Q: The target is a YjfA family protein from Fictibacillus: MRWSTGCSKDARTVRSVDIVCEETDLVRGEVYIRHSNKCHASWAQVYFGFPLEKGETGNAEIRQFDSHKIFMRLYDCASPGGNGKVSPGQLSCYSAMVNNPAGNYARAQGVWSKNGIYFWGFGNTSYY

The starting nanobody, numbered sequentially, is: EVQLVESGGGLVQAGGSLRLSCVASGIIDGLNYMAWYRQPPGNERDWVATILGDRTYYADSVKGRFTVSRDNAKNTLYLQMNSLEPEDTATYYCWDYLNDIWGQGTLVTVSS

The predicted pose of the binder on its target:
Amino acid sequence: MRWSTGCSKDARTVRSVDIVCEETDLVRGEVYIRHSNKCHASWAQVYFGFPLEKGETGNAEIRQFDSHKIFMRLYDCASPGGNGKVSPGQLSCYSAMVNNPAGNYARAQGVWSKNGIYFWGFGNTSYY
Amino acid sequence: EVQLVESGGGLVQAGGSLRLSCVASGIIDGLNYMAWYRQPPGNERDWVATILGDRTYYADSVKGRFTVSRDNAKNTLYLQMNSLEPEDTATYYCWDYLNDIWGQGTLVTVSS
Repeated sequence: MRWSTGCSKDARTVRSVDIVCEETDLVRGEVYIRHSNKCHASWAQVYFGFPLEKGETGNAEIRQFDSHKIFMRLYDCASPGGNGKVSPGQLSCYSAMVNNPAGNYARAQGVWSKNGIYFWGFGNTSYY
Repeated sequence: EVQLVESGGGLVQAGGSLRLSCVASGIIDGLNYMAWYRQPPGNERDWVATILGDRTYYADSVKGRFTVSRDNAKNTLYLQMNSLEPEDTATYYCWDYLNDIWGQGTLVTVSS
């Protein structure tokens, strides 16, 4: 993997946005775009303010776009290269990386849910 | 690369106070995305507190007794621990959760 061991060393947070519960407007956590200039790669991370409770699930999604902002691919925390969705007792996860050289774009989405799809929260970044 | 070094642990009597420091080097985004965890002897790591941008969160067991602060000019995260109880005995870790970097920990022992 061209970015798996070295890419995190120069990672920067280039976008961040709150994950807001739709029903209550409460901020549950944040989603981030992390970027490595060395690897020309971006990925998404989420961090919830306190550990997820029973029935809650969290995820981070990274969407890759070409130079004309045409969608190319989506990875999330459950994709190979991620560390799994956030389960009760946990706080964070990260997605697999997408290629994002200069002139291309990425967006991230943080997702929180409770009791399956009954309650939702989202955060959506701008393009990076 | 990011490195974190905790200090300030030691032996303290119940009811006492300690201030832990976590000095970060190589951090790019400041100390806006940090957490404190602790590991009691023979137990799993437990979440203590989170800095999430301008917000802070605390575990119920430490709320009102512990305060997180930071000095970005010194790249240092602090944990002020007041009214310490024997149950607070643990190795305390700071965590840069965006880079998934942990410090080596500093031991706090609270005697009754």

A: All structures and binding effects here are computed from modelled interfaces, not measured.

Q: What happens with T to Y at position 50, Y to N at 57, Y to T at 97 and L to F at 98?

A: This variant is expected to be a much weaker binder. The original residues touch the target's Y32, R34, Q45, Y47, G49 and F50. With all four replaced, no reliable pose emerges, and no single substitution can be blamed.

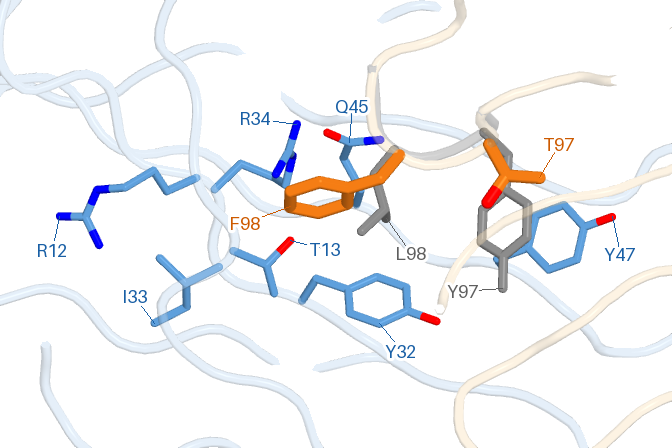
L98F and Y97T near target Y32, R34 and Y47, overlaid on the earlier pose, with old side chains gray, new ones orange and target residues blue. Each close-up shows one of several predicted models, with close polar atoms joined by dashes; the text counts only contacts that most of the models share.

Q: What about I to V at position 28 with N to D at 99?

A: The pair is expected to hurt. Binder I28 only grazes target A11 and R12, while binder N99 hydrogen bonds to target R34. Aspartate might seem to suit that arginine, but the variant's placement is uncertain, leaving the result unexplained.

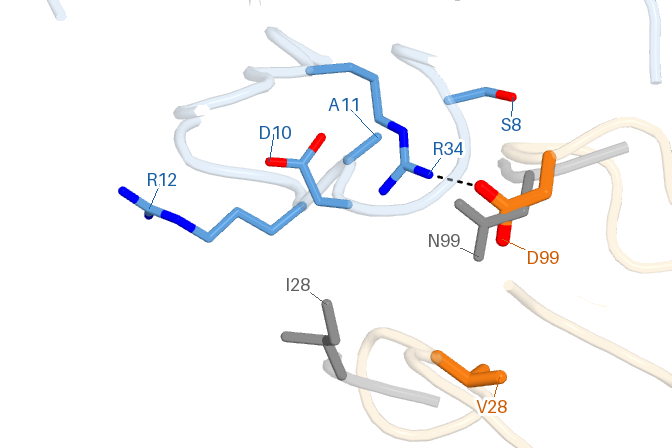
N99D and I28V near target A11, R12 and R34.

Q: And I to L at position 28 with L to V at 98?

A: It underperforms badly in silico. Binder L98 rests against target Y32, and its backbone hydrogen bonds to target R34 and Q45. Valine, shorter and branched near the backbone, may fit poorly, but neither substitution is isolated and the pose is unresolved.

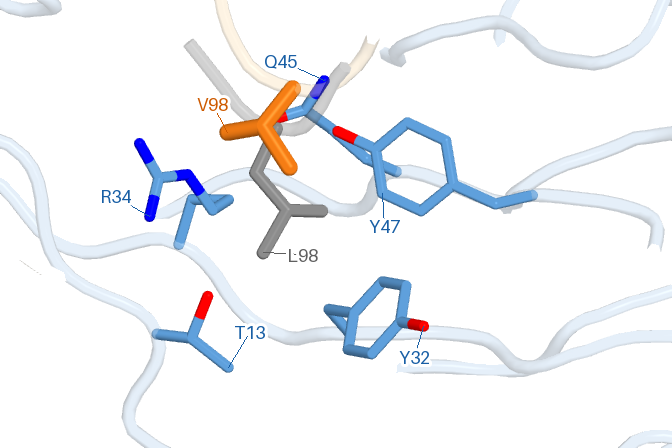
L98V near target Y32, R34 and Q45.

Q: How about D to R at position 29, Y to H at 57, Y to F at 97 and L to S at 98?

A: Much weaker binding is expected, with no dependable pose. Binder D29 hydrogen bonds to target T13 and forms a salt bridge with target R34. Arginine could turn that attraction into repulsion, though the other substitutions also alter contact residues.

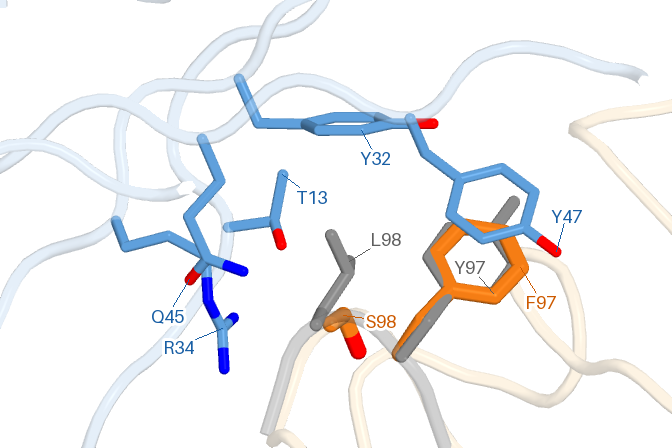
L98S and Y97F overlaid on the earlier pose, near target Y32, R34 and Y47.

Q: Take D to E at position 29, Y to I at 33, L to G at 52 and Y to N at 97.

A: Together they are expected to hurt greatly. Position 29 keeps its charge, but the binder gives up side chains that lie against target G29, E30, Y32 and Y47. Losing that surface may matter, although no trustworthy pose is available to show it.

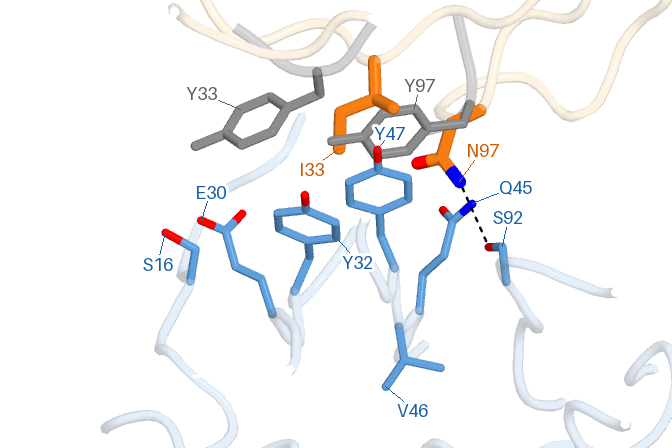
Y97N and Y33I near target E30, Y32 and Y47.

Q: What does Y to A at position 33 do alone?

A: It outperforms the start in silico and becomes the current lead. In CDR1, the tyrosine leans on target Y32, whereas alanine touches target Y47. Binder Y97 gains contact with target V46 and S92. Meanwhile, binder W47 leaves target L91, and target Y47 loses its contact with binder W95 and its hydrogen bond with binder T50. A smaller residue may let the surfaces settle together differently.

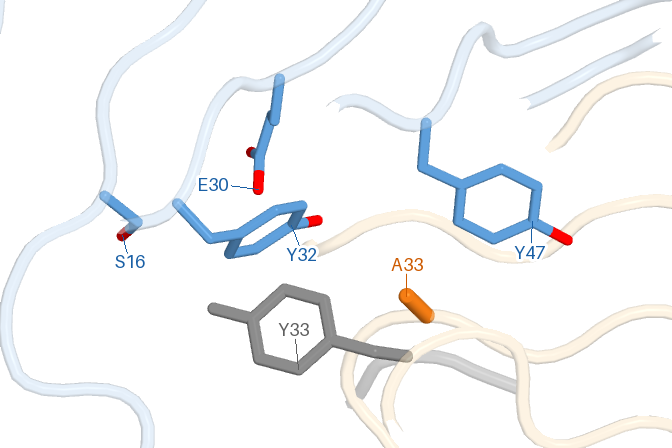
Y33A near target Y32 and Y47.

Q: And A to E at position 33?

A: This is expected to be a weaker binder than the current lead. Glutamate reaches target Y32, and binder T50 regains its hydrogen bond to target Y47. However, the new negative charge sits close to target E30, and repulsion probably outweighs those gains.

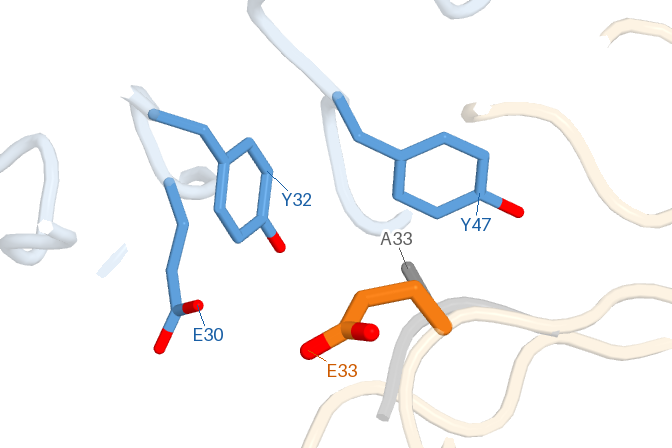
A33E near target E30, Y32 and Y47.

Q: What about L to Q at position 98?

A: It is expected to make little difference, so leucine stays. This CDR3 residue trades contact with target Y32 and R34 for a hydrogen bond to target T13, plus packing and a backbone hydrogen bond with target Y47. Other contacts shift too, and the gains and losses seem to cancel.

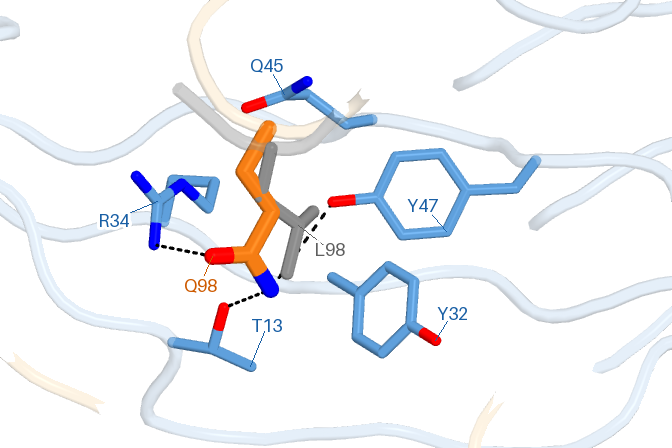
L98Q near target T13, Y32, R34 and Y47.

Q: How does D to K at position 29 fare?

A: It underperforms in silico. Aspartate touches target R12, hydrogen bonds to target T13 and pairs with target R34. Lysine holds none of these contacts, and binder I28 also loses target R12. A positive charge probably sits poorly between these arginines.

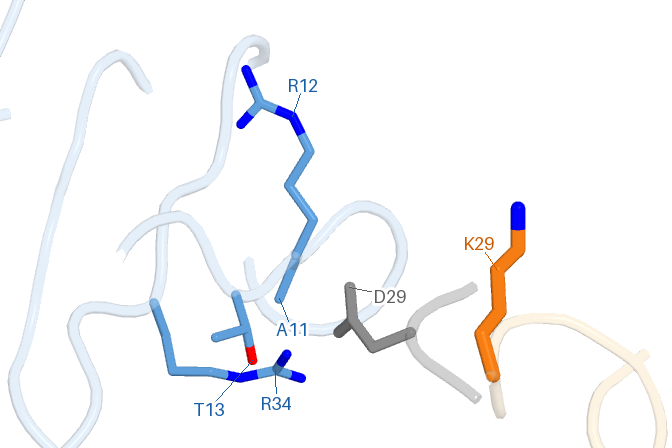
D29K near target R12, T13 and R34.

Q: And R to Q at position 55?

A: The substitution is expected to hurt. This CDR2 arginine forms a salt bridge with target D18 and lies against target V27. The shorter, neutral glutamine merely brushes V27, so losing the interaction with D18 is a likely cost.

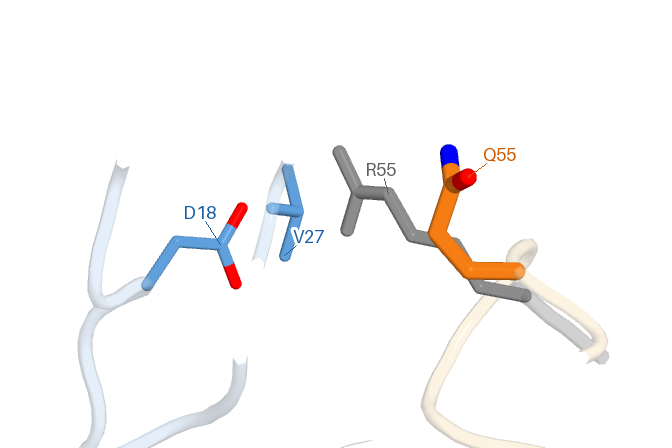
R55Q near target D18 and V27.

Q: What about Y to L at position 57?

A: This variant is expected to be a far weaker binder. The CDR2 tyrosine covers target G49 and F50, and with leucine the complex has no clear pose. A flat ring may suit the exposed glycine backbone and neighboring phenylalanine better than a branched chain does.

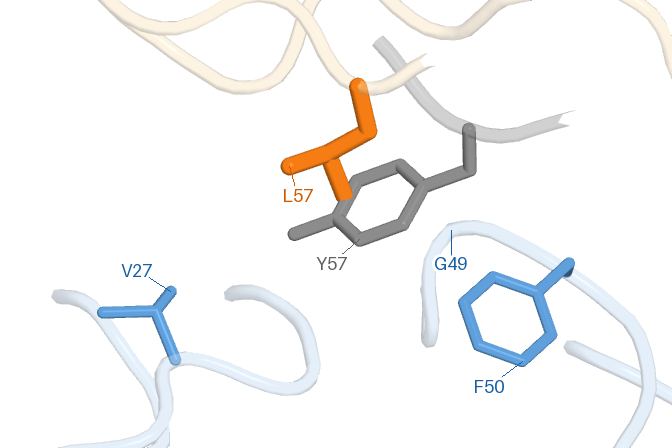
Y57L near target G49 and F50.

Q: And L to K at position 52?

A: It underperforms by a wide margin in silico. The CDR2 leucine nestles against target G29, E30 and Y47. Lysine might in principle pair with E30, but no convincing pose appears. The site may need a compact nonpolar group.

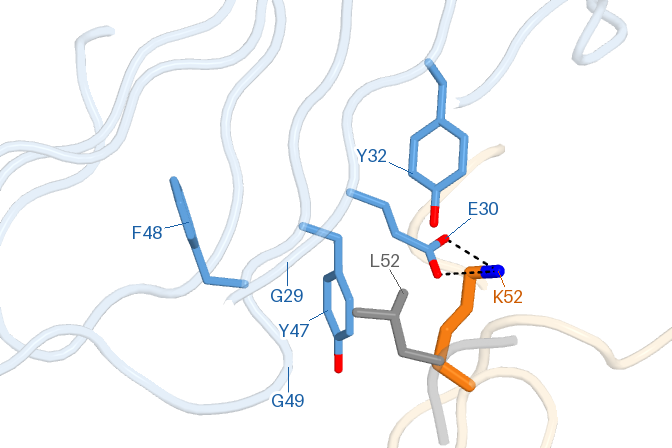
L52K near target G29, E30 and Y47.

Q: Consider I to T at position 28, A to Y at 33, D to G at 54 and Y to I at 97.

A: The set is expected to hurt severely. Binder Y97 spans target Q45, V46, Y47 and S92 and hydrogen bonds to the backbone of target V46 and C93, while isoleucine engages only Y47. Binder Y33 returns to target Y32, binder T28 loses target R12, and position 54 makes no lasting contact either way. Binder D29 also loses a hydrogen bond to target T13. A new salt bridge from binder R55 to target E30 apparently cannot compensate.

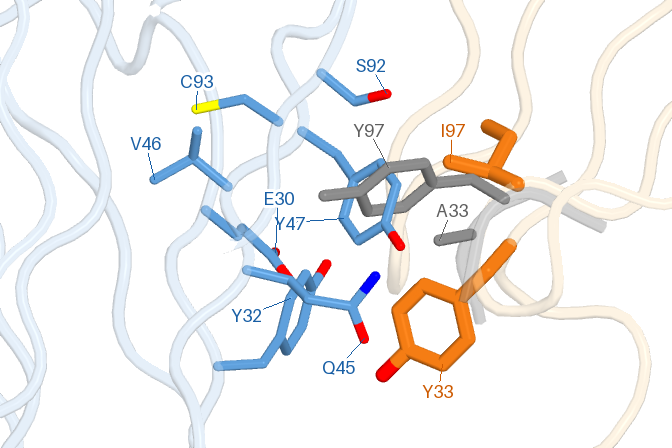
Y97I and A33Y near target Y32, V46, Y47 and S92.

Q: What about D to E at position 29, A to F at 35, L to V at 52 and L to F at 98?

A: A much weaker binder is expected. Binder A35 only skims target Y47, and binder L98 sits against target Y32 and R34. Phenylalanines could crowd those spots, but the pose is too uncertain to identify a cause.

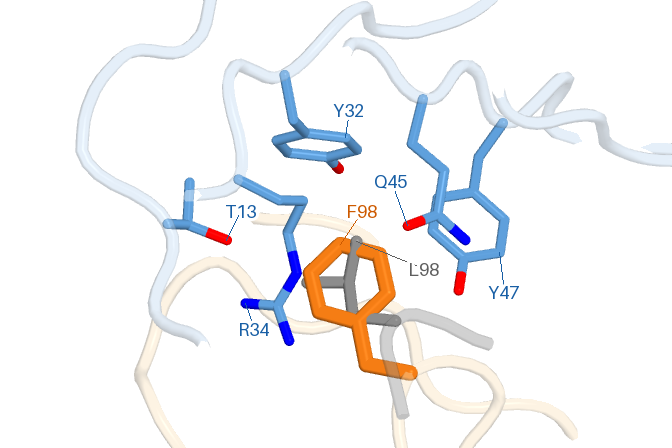
L98F near target Y32, R34 and Y47.

Q: And D to S at position 29 with T to V at 50?

A: The pair underperforms heavily in silico, with no settled pose. Serine lacks the charge to pair with target R34. Valine resembles threonine in shape but lacks the hydroxyl that probably makes binder T50's hydrogen bond to the backbone of target G49. Either loss could contribute.

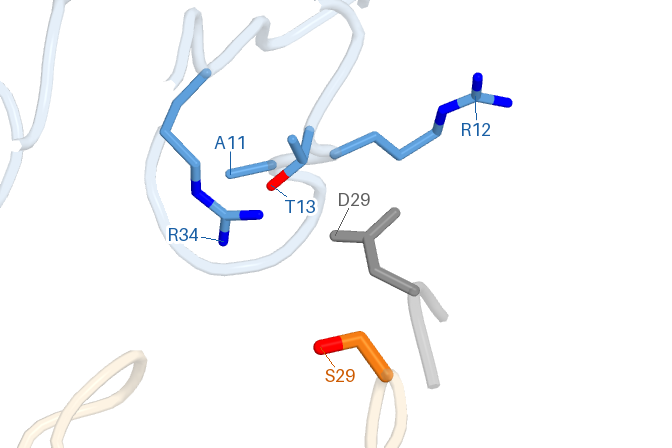
D29S near target R12, T13 and R34.

Q: How about I to T at position 28, A to F at 33, D to G at 54 and Y to I at 97?

A: These are expected to hurt greatly. Binder F33 touches target Y32 instead of Y47, binder I97 engages only target Y47, and binder T28 loses target R12. The outcome resembles that of the matching variant with tyrosine at 33, so removing the hydroxyl does not rescue this combination.

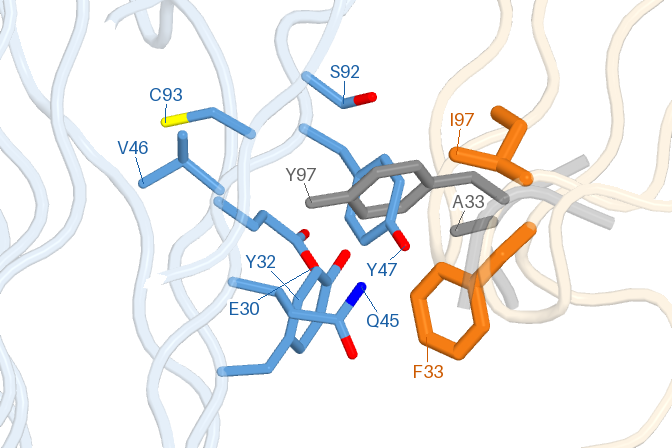
Y97I and A33F near target Y32, V46, Y47 and S92.

Q: What about I to K at position 28, L to V at 52, R to Y at 55 and Y to M at 97?

A: This is expected to be a much stronger binder, and it becomes the current lead. Binder K28 trades contact with target R12 for a hydrogen bond to the backbone of target K9. Binder V52 keeps target E30 and Y47 but leaves G29. Binder Y55 replaces the salt bridge to target D18 with a hydrogen bond and packing, while still touching target V27. Binder M97 gives up tyrosine's hydrogen bonds and lies against target Y47 and L91, which may suit its flexible, nonpolar chain. No substitution can take the credit alone.

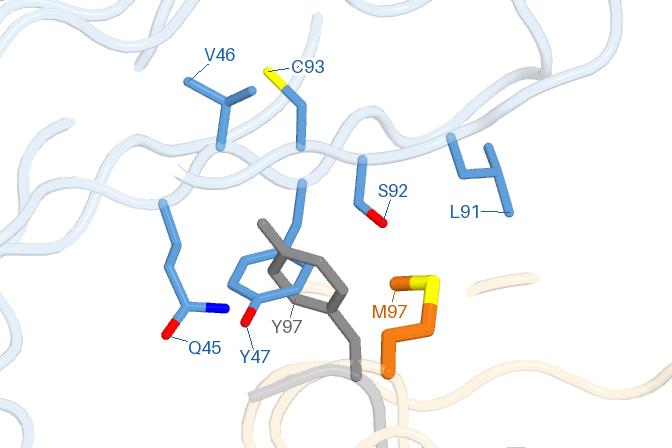
Y97M near target Y47, L91 and S92.

Q: And D to E at position 29 with Y to H at 55?

A: The pair is expected to help and is carried forward. Binder E29 keeps the contact with target R12, the hydrogen bond to target T13's backbone and the salt bridge with target R34. Binder H55 still hydrogen bonds to target D18 and touches V27. Binder N32 loses target Y32, and binder Y37 and W95 lose target L91, so the contacts do not explain the gain.

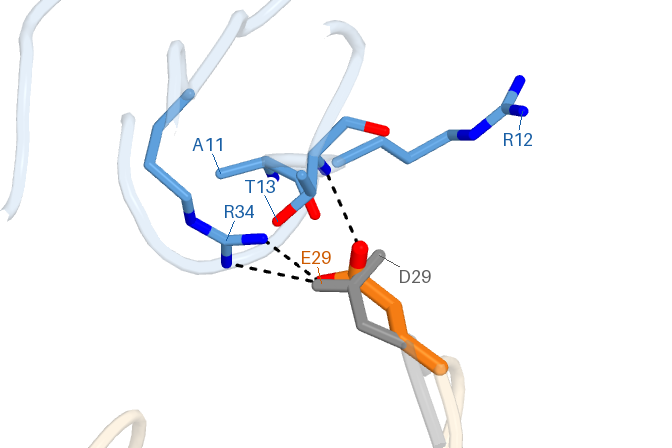
D29E near target R12, T13 and R34.

Q: What does E to D at position 29 do alone?

A: It underperforms the current lead in silico, so glutamate stays. Aspartate makes the same contacts with target R12, T13 and R34, and binder N32 and L98 even gain contact with target Y32. Glutamate's extra length may allow better geometry, but that is an inference.

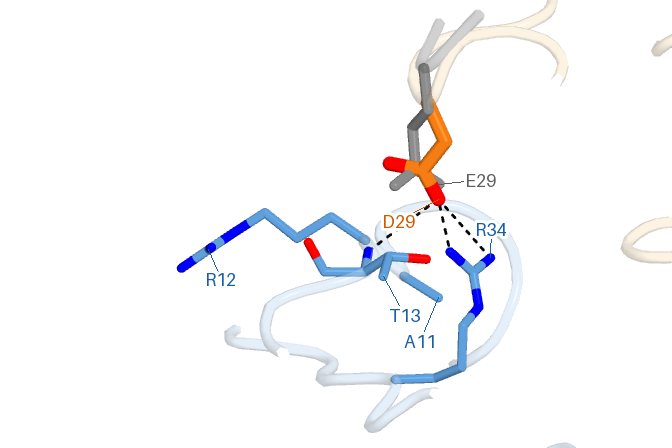
E29D near target R12, T13 and R34.

Q: Which design comes out best overall?

A: The one with K28, E29, A33, V52, H55 and M97. It has a confidently modelled interface and is expected to be a much stronger binder than the start.

Its sequence is: EVQLVESGGGLVQAGGSLRLSCVASGIKEGLNAMAWYRQPPGNERDWVATIVGDHTYYADSVKGRFTVSRDNAKNTLYLQMNSLEPEDTATYYCWDMLNDIWGQGTLVTVSS

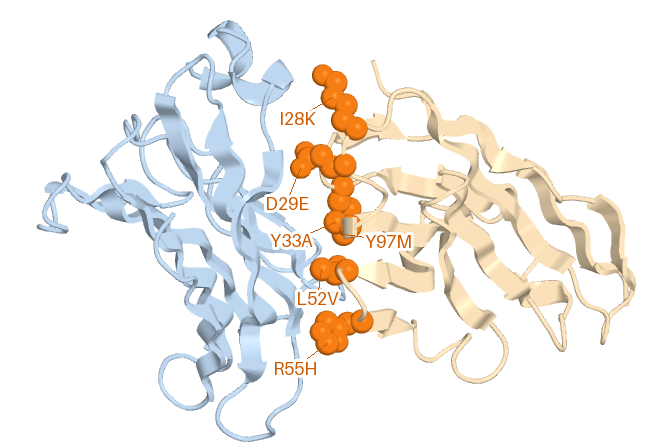
The final complex, with the target pale blue, the binder pale orange and side chains that differ from the start as orange spheres.

Q: What does this target want from a binder?

A: The predictions favor an acidic residue at binder position 29, beside target R12, T13 and R34, with glutamate preferred in the final design. Around target Y47, they favor a small residue at 33 and nonpolar side chains at 52 and 97. Position 98 accepts leucine or glutamine.

They also favor tyrosine at 57 over target G49 and F50, supported by binder T50 and the framework's W47. Position 55 seems to need a side chain that engages target D18 and V27, as arginine, tyrosine and histidine do. Binder K28 reaches the target's backbone at K9, though its benefit, like those of V52, H55 and M97, is never isolated.

The predictions argue against lysine at 29 or 52, glutamate or tyrosine at 33, glutamine at 55 and leucine at 57.